# Tuning a minibinder against a MarR family protein

The target is a MarR family protein from Gammaproteobacteria, possibly a single domain of it. The binding site is a largely helical surface with neighboring loops, where acidic side chains mix with small polar and hydrophobic ones.

Target sequence: MSLDRSLMSLQRVLSQAWNRADGDDRYEVLSSNEFDYLLCVYLAEKGSDPDSAEHDDSSHLSALAAEMQVQKSSASVMVNKLEKRGLIERVTCRFDARAQHILLTERGRELFLRTRESVYSTLASSIAERLEPDEYRTLEQILDKVCADQ

Starting minibinder, 76 residues: SIFSIEEVLLFQRLQREAEEEGFTEWQINKVSGKVYQGMAAAEEADEARGEPATEEEKKARMAALFARYLEEARRQ

In silico complex, binder last:
Amino acid sequence: MSLDRSLMSLQRVLSQAWNRADGDDRYEVLSSNEFDYLLCVYLAEKGSDPDSAEHDDSSHLSALAAEMQVQKSSASVMVNKLEKRGLIERVTCRFDARAQHILLTERGRELFLRTRESVYSTLASSIAERLEPDEYRTLEQILDKVCADQ
Amino acid sequence: SIFSIEEVLLFQRLQREAEEEGFTEWQINKVSGKVYQGMAAAEEADEARGEPATEEEKKARMAALFARYLEEARRQ
Repeated sequence: MSLDRSLMSLQRVLSQAWNRADGDDRYEVLSSNEFDYLLCVYLAEKGSDPDSAEHDDSSHLSALAAEMQVQKSSASVMVNKLEKRGLIERVTCRFDARAQHILLTERGRELFLRTRESVYSTLASSIAERLEPDEYRTLEQILDKVCADQ
Repeated sequence: SIFSIEEVLLFQRLQREAEEEGFTEWQINKVSGKVYQGMAAAEEADEARGEPATEEEKKARMAALFARYLEEARRQ
């Protein structure tokens, strides 16, 4: 089996995990693209010192657009949508009134964490169930290497 | 099954504690998979009886399943 066929199969597995998570009518819908934006905001918050928000510009719109590899206008449209949904908020930078930090709201953090658990954590558990420990470690290392330079 | 935020936070704490005890990420993910299955089965049974579990009962159930499967993993 060629690698491109393997990748198509992997994508199908991930799509099914998303379909299962989206099928619960008690659950607010979060698309994979919206999730990816919330993930970027989440990681920027986790990697920053609250007292040093100015010298950590990773929470700014331009940094988000760079991480997502999209034009700033595209990121701005999505940020506006997520803000209207109450999932993120804009906070004026204390050190530069022209700059804004993009942060998760409590509702956004909750939705992000529940979605990560439903889609990615369950899938990781399913994969671990199918692999021997050394195979799991090797897979993780290979994925880290392949995904490191986006 | 979809976990509440309280259940997610408890689950993450149990996983971190297991990591601190020396369990590998692979072991923890395998245990977690069994906990997902047990929680889903219990929820299905509760729904069939028309008796939904309280949040505290779900958290206690999660902790008990995690401890059981973690002990099984230690023996392997």

The binder meets this surface with its N-terminal loop and first two helices. Each variant is made from the best design so far, called the template, and compared with it. All structures here are modeled, so every effect on binding is a prediction rather than a measurement.

## 1. S to T at position 32

Changing S to T at position 32, in the binder's second helix, is predicted to be neutral. Both side chains only graze target S125, so the extra methyl group seems to have little to work with. Binder F11 and Y36 lose packing against target E117 and S125, respectively, at no evident cost. The template keeps S32.

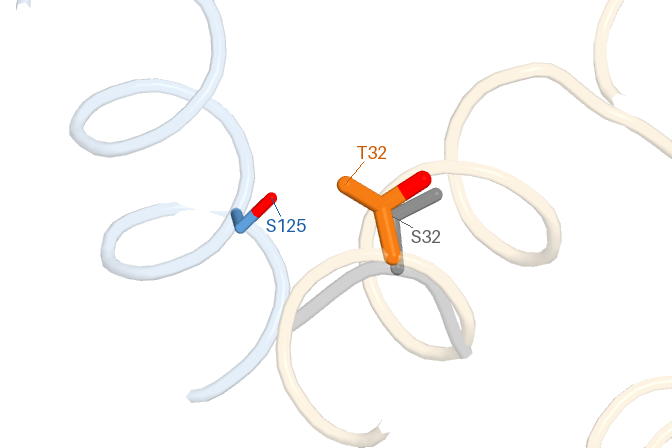
S to T at position 32 beside target S125, with the old side chain gray, the new one orange and target residues blue. Here and below, any dashes link polar atoms that lie close in one sampled model; the text follows the consensus of the predictions, so the two can differ.

## 2. I to L at position 5

With I to L at position 5, in the first helix, predicted affinity stays about level. Isoleucine rests against target E110 and L113, while leucine retains only the E110 contact. An aliphatic side chain of the same size appears to be an adequate replacement, but offers no advantage, and I5 stays.

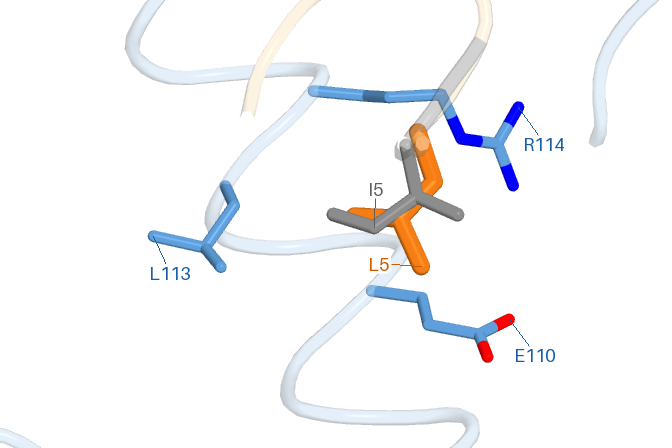
I to L at position 5, with target E110, L113 and R114.

## 3. G to F at position 33

Substituting G to F at position 33, in the second helix, is predicted to improve binding. Glycine scarcely reaches target S125, whereas the phenyl ring lies across S125, S126 and E129, probably filling unused space between the helices.

Elsewhere, binder I5 and V8 gain packing against target R114, and binder E25 gains a hydrogen bond to target Y136. Binder N29 loses its backbone hydrogen bond to target S125. F33 enters the template.

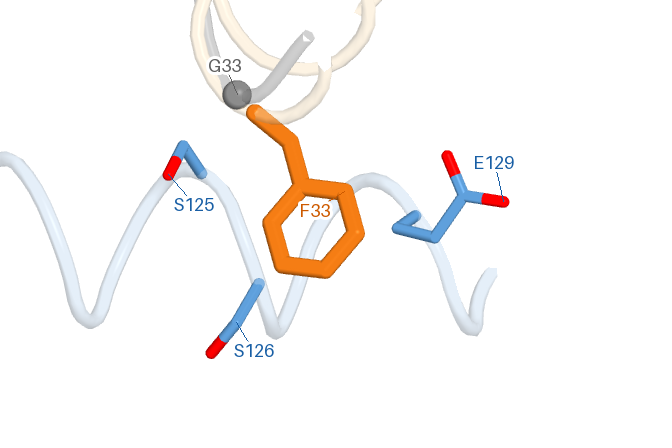
G to F at position 33, with target S125, S126 and E129.

## 4. F to H at position 3

Predicted affinity falls with F to H at position 3, in the N-terminal loop. F3 makes a backbone hydrogen bond to target R114, but the variant cannot be placed reliably on the target. A backbone bond does not itself require phenylalanine, so the contacts leave the loss unexplained. F3 is retained.

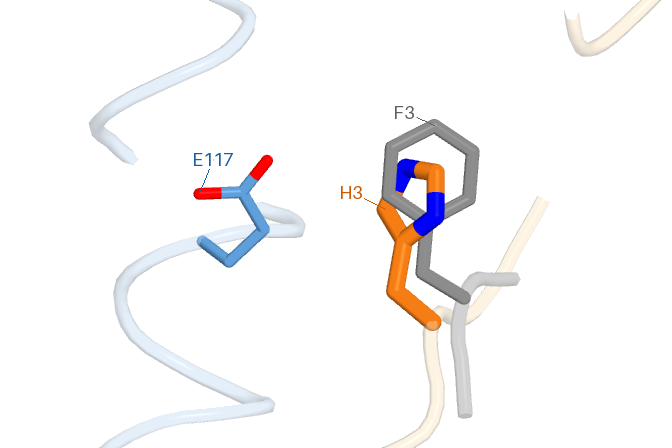
F to H at position 3, with target E117.

## 5. I to L at position 5 and F to R at position 11

Pairing I to L at position 5 with F to R at position 11 brings a large predicted loss. In the template's first helix, I5 contacts target E110, L113 and R114, and F11 lies against target E117. The variant has no dependable binding geometry.

Since L5 is tolerated in variant 2, suspicion falls on R11, even though its charge might seem to suit a glutamate. However, the template has since changed and R11 is not tested alone. Neither substitution is kept.

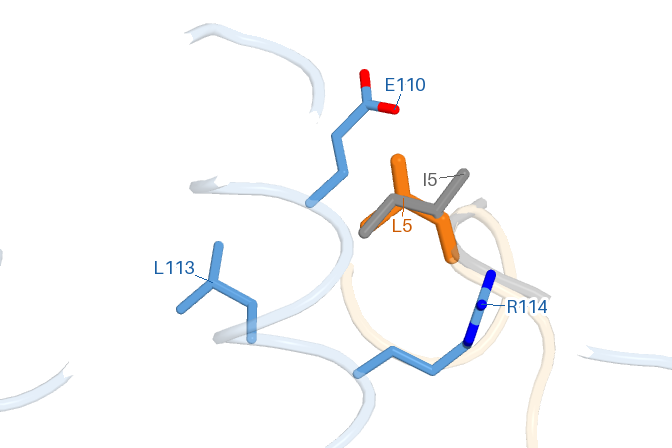
I to L at position 5, with target E110, L113 and R114.

## 6. F to Y at position 11 and Q to A at position 12

Together, F to Y at position 11 and Q to A at position 12 are predicted to be strongly deleterious. F11 meets target E117, and its first-helix neighbor Q12 brushes target L113 and R116. How the variant would sit is uncertain. The added hydroxyl may fit poorly, or the glutamine may matter more than its light contacts suggest; the effects cannot be separated. The template is unchanged.

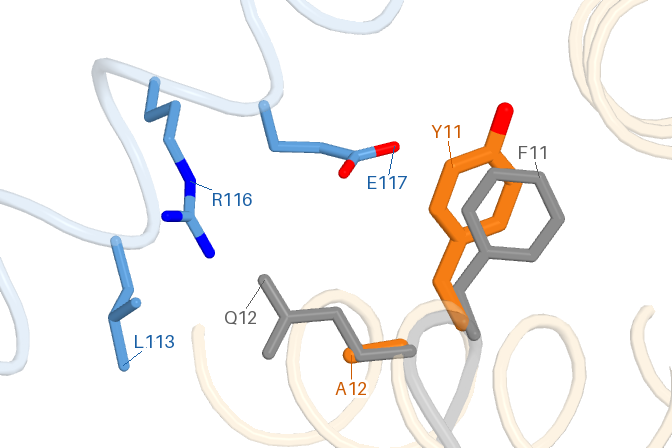
F to Y at position 11 and Q to A at position 12, laid onto the earlier design's pose, with target L113, R116 and E117.

## 7. F to E at position 3

The substitution F to E at position 3 is predicted to impair binding. The modeled complex is too uncertain to show whether the backbone bond to target R114 survives. A negative charge may be unwelcome near target E117, although the histidine result suggests that losing the hydrophobic ring could be enough. F3 stays.

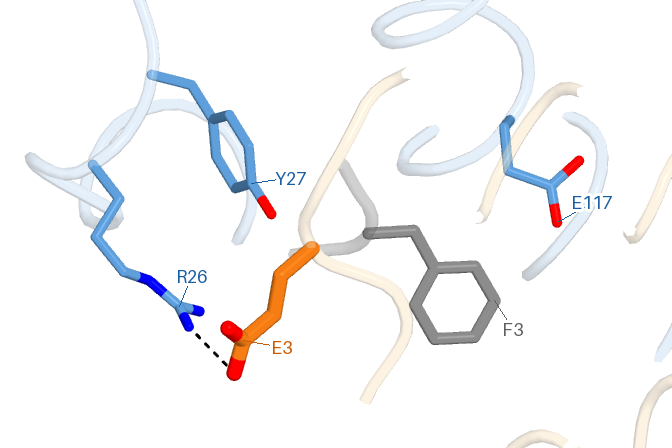
F to E at position 3, with target R26, Y27 and E117.

## 8. L to A at position 9

Predicted affinity falls sharply with L to A at position 9, in the first helix. L9 makes only glancing contact with target L113, and the variant yields no trustworthy arrangement. Direct contacts do not explain so large an effect; perhaps leucine supports the binder's own fold. The template keeps L9.

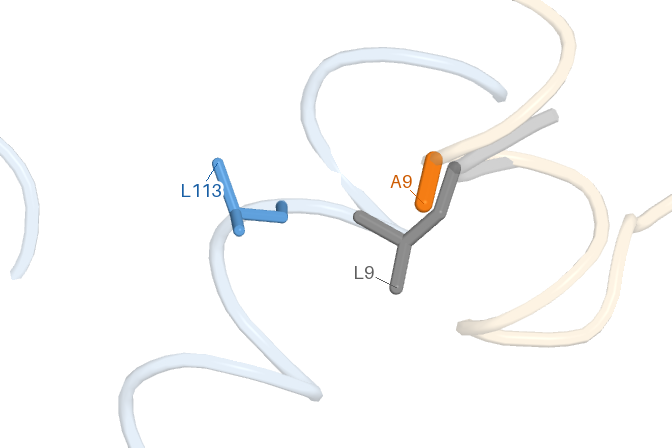
L to A at position 9, with target L113.

## 9. W to F at position 26

Exchanging W to F at position 26, in the second helix, gives a predicted loss. Tryptophan nestles against target A128, E132, P133 and Y136 and hydrogen bonds to the backbone of A128 and L131. The variant's placement is unresolved, but phenylalanine is smaller and lacks the indole NH, so it plausibly gives up both surface coverage and hydrogen bonding. W26 remains.

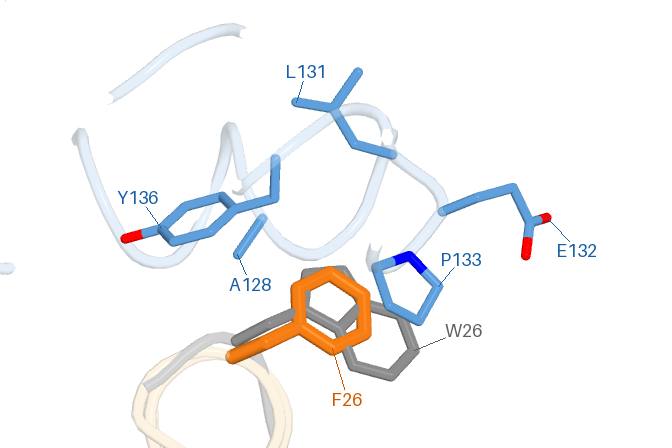
W to F at position 26, with target A128, L131, E132, P133 and Y136.

## 10. E to D at position 25

Shortening E to D at position 25, in the second helix, is predicted to be beneficial. Both acids touch and hydrogen bond to target Y136, and both lie near the like charge of target E140, so local contacts do not explain the difference.

Farther along the helix, binder N29 gains packing against target A124, and binder E43 forms a salt bridge with target R26. The shorter side chain may let the helix settle differently. D25 is carried forward.

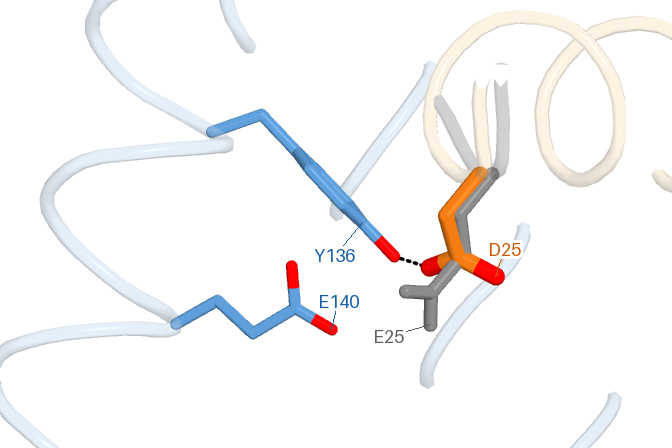
E to D at position 25, with target Y136 and E140.

## 11. I to H at position 5

A large predicted loss follows from I to H at position 5. Isoleucine sits against target E110, L113 and R114, while the histidine variant has no reliably modeled interface. Given the earlier tolerance of leucine, this spot seems to prefer an aliphatic group to a flat, polar ring. Even charged target residues offer hydrocarbon stems for such packing. I5 is retained.

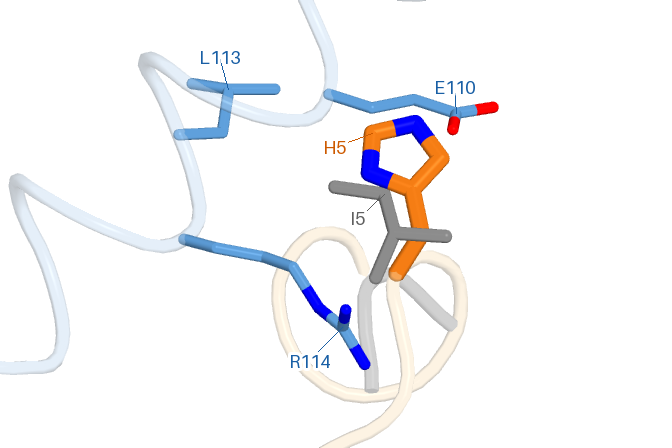
I to H at position 5, with target E110, L113 and R114.

## 12. I to V at position 2

Trimming I to V at position 2, in the N-terminal loop, leaves predicted affinity essentially unchanged. Both residues contact target D24 and Y27, suggesting that isoleucine's extra carbon contributes little. The template continues with I2.

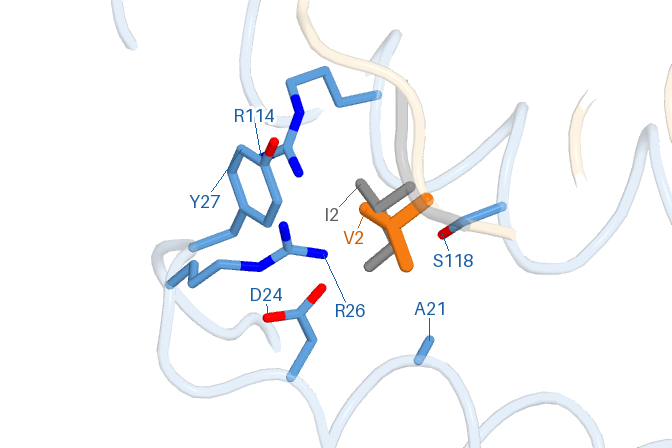
I to V at position 2, with target A21, D24, R26, Y27, R114 and S118.

## 13. F to Y at position 3

Changing F to Y at position 3 is predicted to be deleterious. In the current template, F3 only skims target Y27, R114 and E117. Tyrosine makes a backbone hydrogen bond to R114, but binder Y36 loses its packing against target S121. Histidine, glutamate and tyrosine all add polarity here and all fare worse, which suggests a preference for a nonpolar ring. F3 stays.

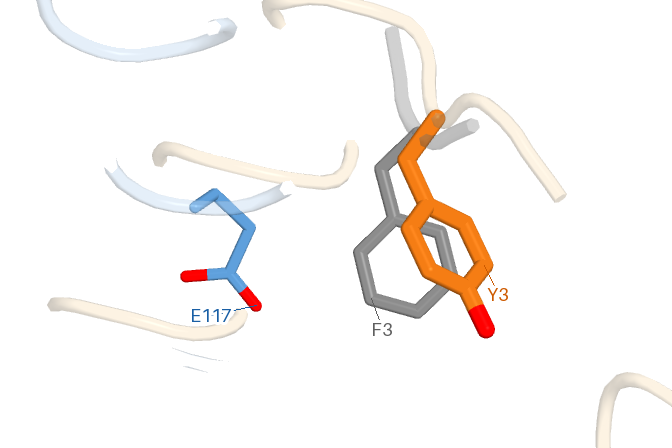
F to Y at position 3, with target E117.

## 14. D to N at position 25

With D to N at position 25, predicted affinity falls. The neutral amide replaces a like-charge encounter with target E140 by a hydrogen bond, but loses both the packing and the hydrogen bond with target Y136. Engaging that tyrosine, as either acid can, apparently matters more than relieving the repulsion. The template keeps D25.

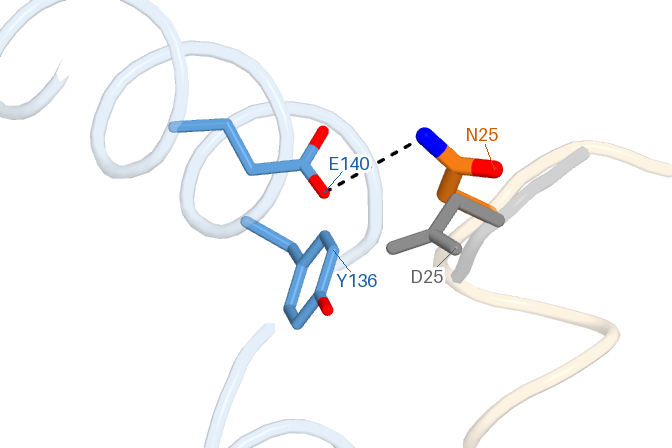
D to N at position 25, with target Y136 and E140.

## 15. N to K at position 29

The substitution N to K at position 29, in the second helix, yields a predicted gain. Asparagine contacts target A124 and S125 and hydrogen bonds to Y136. Lysine gives up that bond, extends the packing to target A128 and makes a backbone hydrogen bond to S125. No salt bridge appears, so its long hydrocarbon stem may be the useful part, though positive charge could also suit this acidic surface. K29 joins the template.

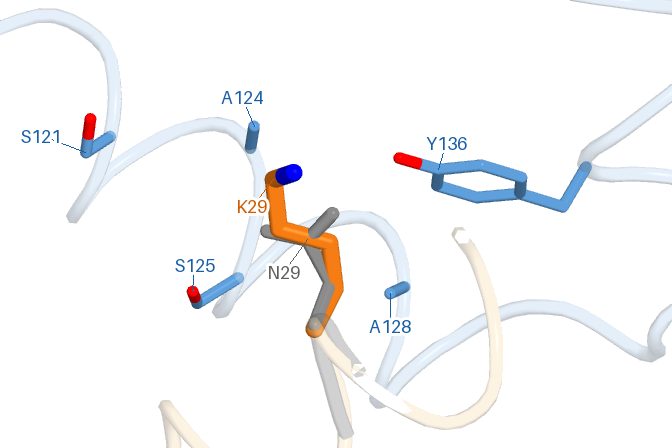
N to K at position 29, with target S121, A124, S125, A128 and Y136.

## 16. I to N at position 2 and Y to R at position 36

Predicted affinity rises markedly when I to N at position 2 is combined with Y to R at position 36. In this template, I2 simply leans on target D24. Asparagine packs against target D24 and Y27, hydrogen bonds to S118 and to the backbone of A21 and Y27, and adds a backbone hydrogen bond with D24. An amide can both donate and accept hydrogen bonds, which suits exposed backbone groups.

In the second helix, Y36 hydrogen bonds to target E117 and lies along S121, T122 and S125. Arginine forms a salt bridge with E117, keeps the packing against S121 and T122, and hydrogen bonds to T122 and S125. Binder S4 also gains contact with target Y27, while binder I5 loses its packing against target R114. Neither substitution is tested alone, so the credit belongs to the pair, and both are kept.

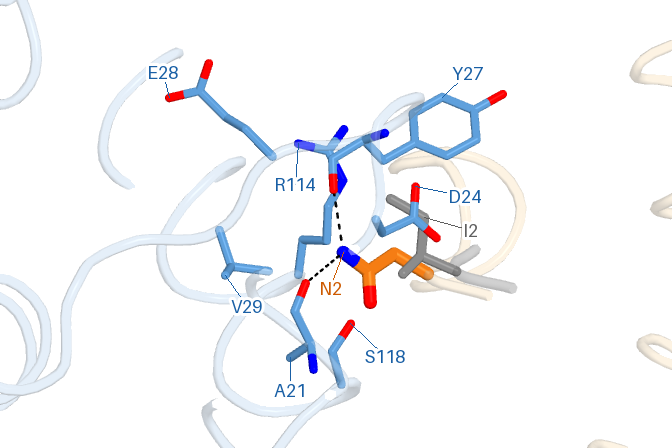
I to N at position 2, with target A21, D24, Y27, E28, V29, R114 and S118.

## The resulting design and what the target favors

Variant 16 is the best design overall, with a large predicted gain over the start and a confidently modeled interface. It carries the new residues N2, D25, K29, F33 and R36.

Final sequence: SNFSIEEVLLFQRLQREAEEEGFTDWQIKKVSFKVRQGMAAAEEADEARGEPATEEEKKARMAALFARYLEEARRQ

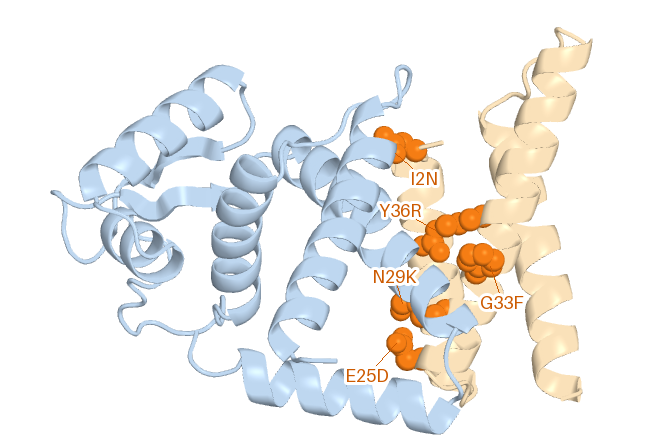
The whole final complex, with the target pale blue, the binder pale orange and side chains that differ from the start as orange spheres.

The predictions favor a second helix that carries much of the interface. It wants a short acid at position 25 against target Y136, tryptophan at 26 for packing and backbone hydrogen bonds, and a long side chain such as lysine at 29. An aromatic ring at 33 covers target S125, S126 and E129. Arginine at 36, facing target E117, is favored together with asparagine at 2, which engages the target loop around D24 and Y27.

Near the binder's N-terminus, the predictions also favor keeping phenylalanine at 3, an aliphatic residue at 5 and leucine at 9, even where direct contact looks sparse. F11 and Q12 are best left alone, though that evidence comes only from paired substitutions. The changes to avoid are polar replacements at 3 or 5, smaller side chains at 9 or 26, and neutralizing position 25 at the expense of its hold on target Y136.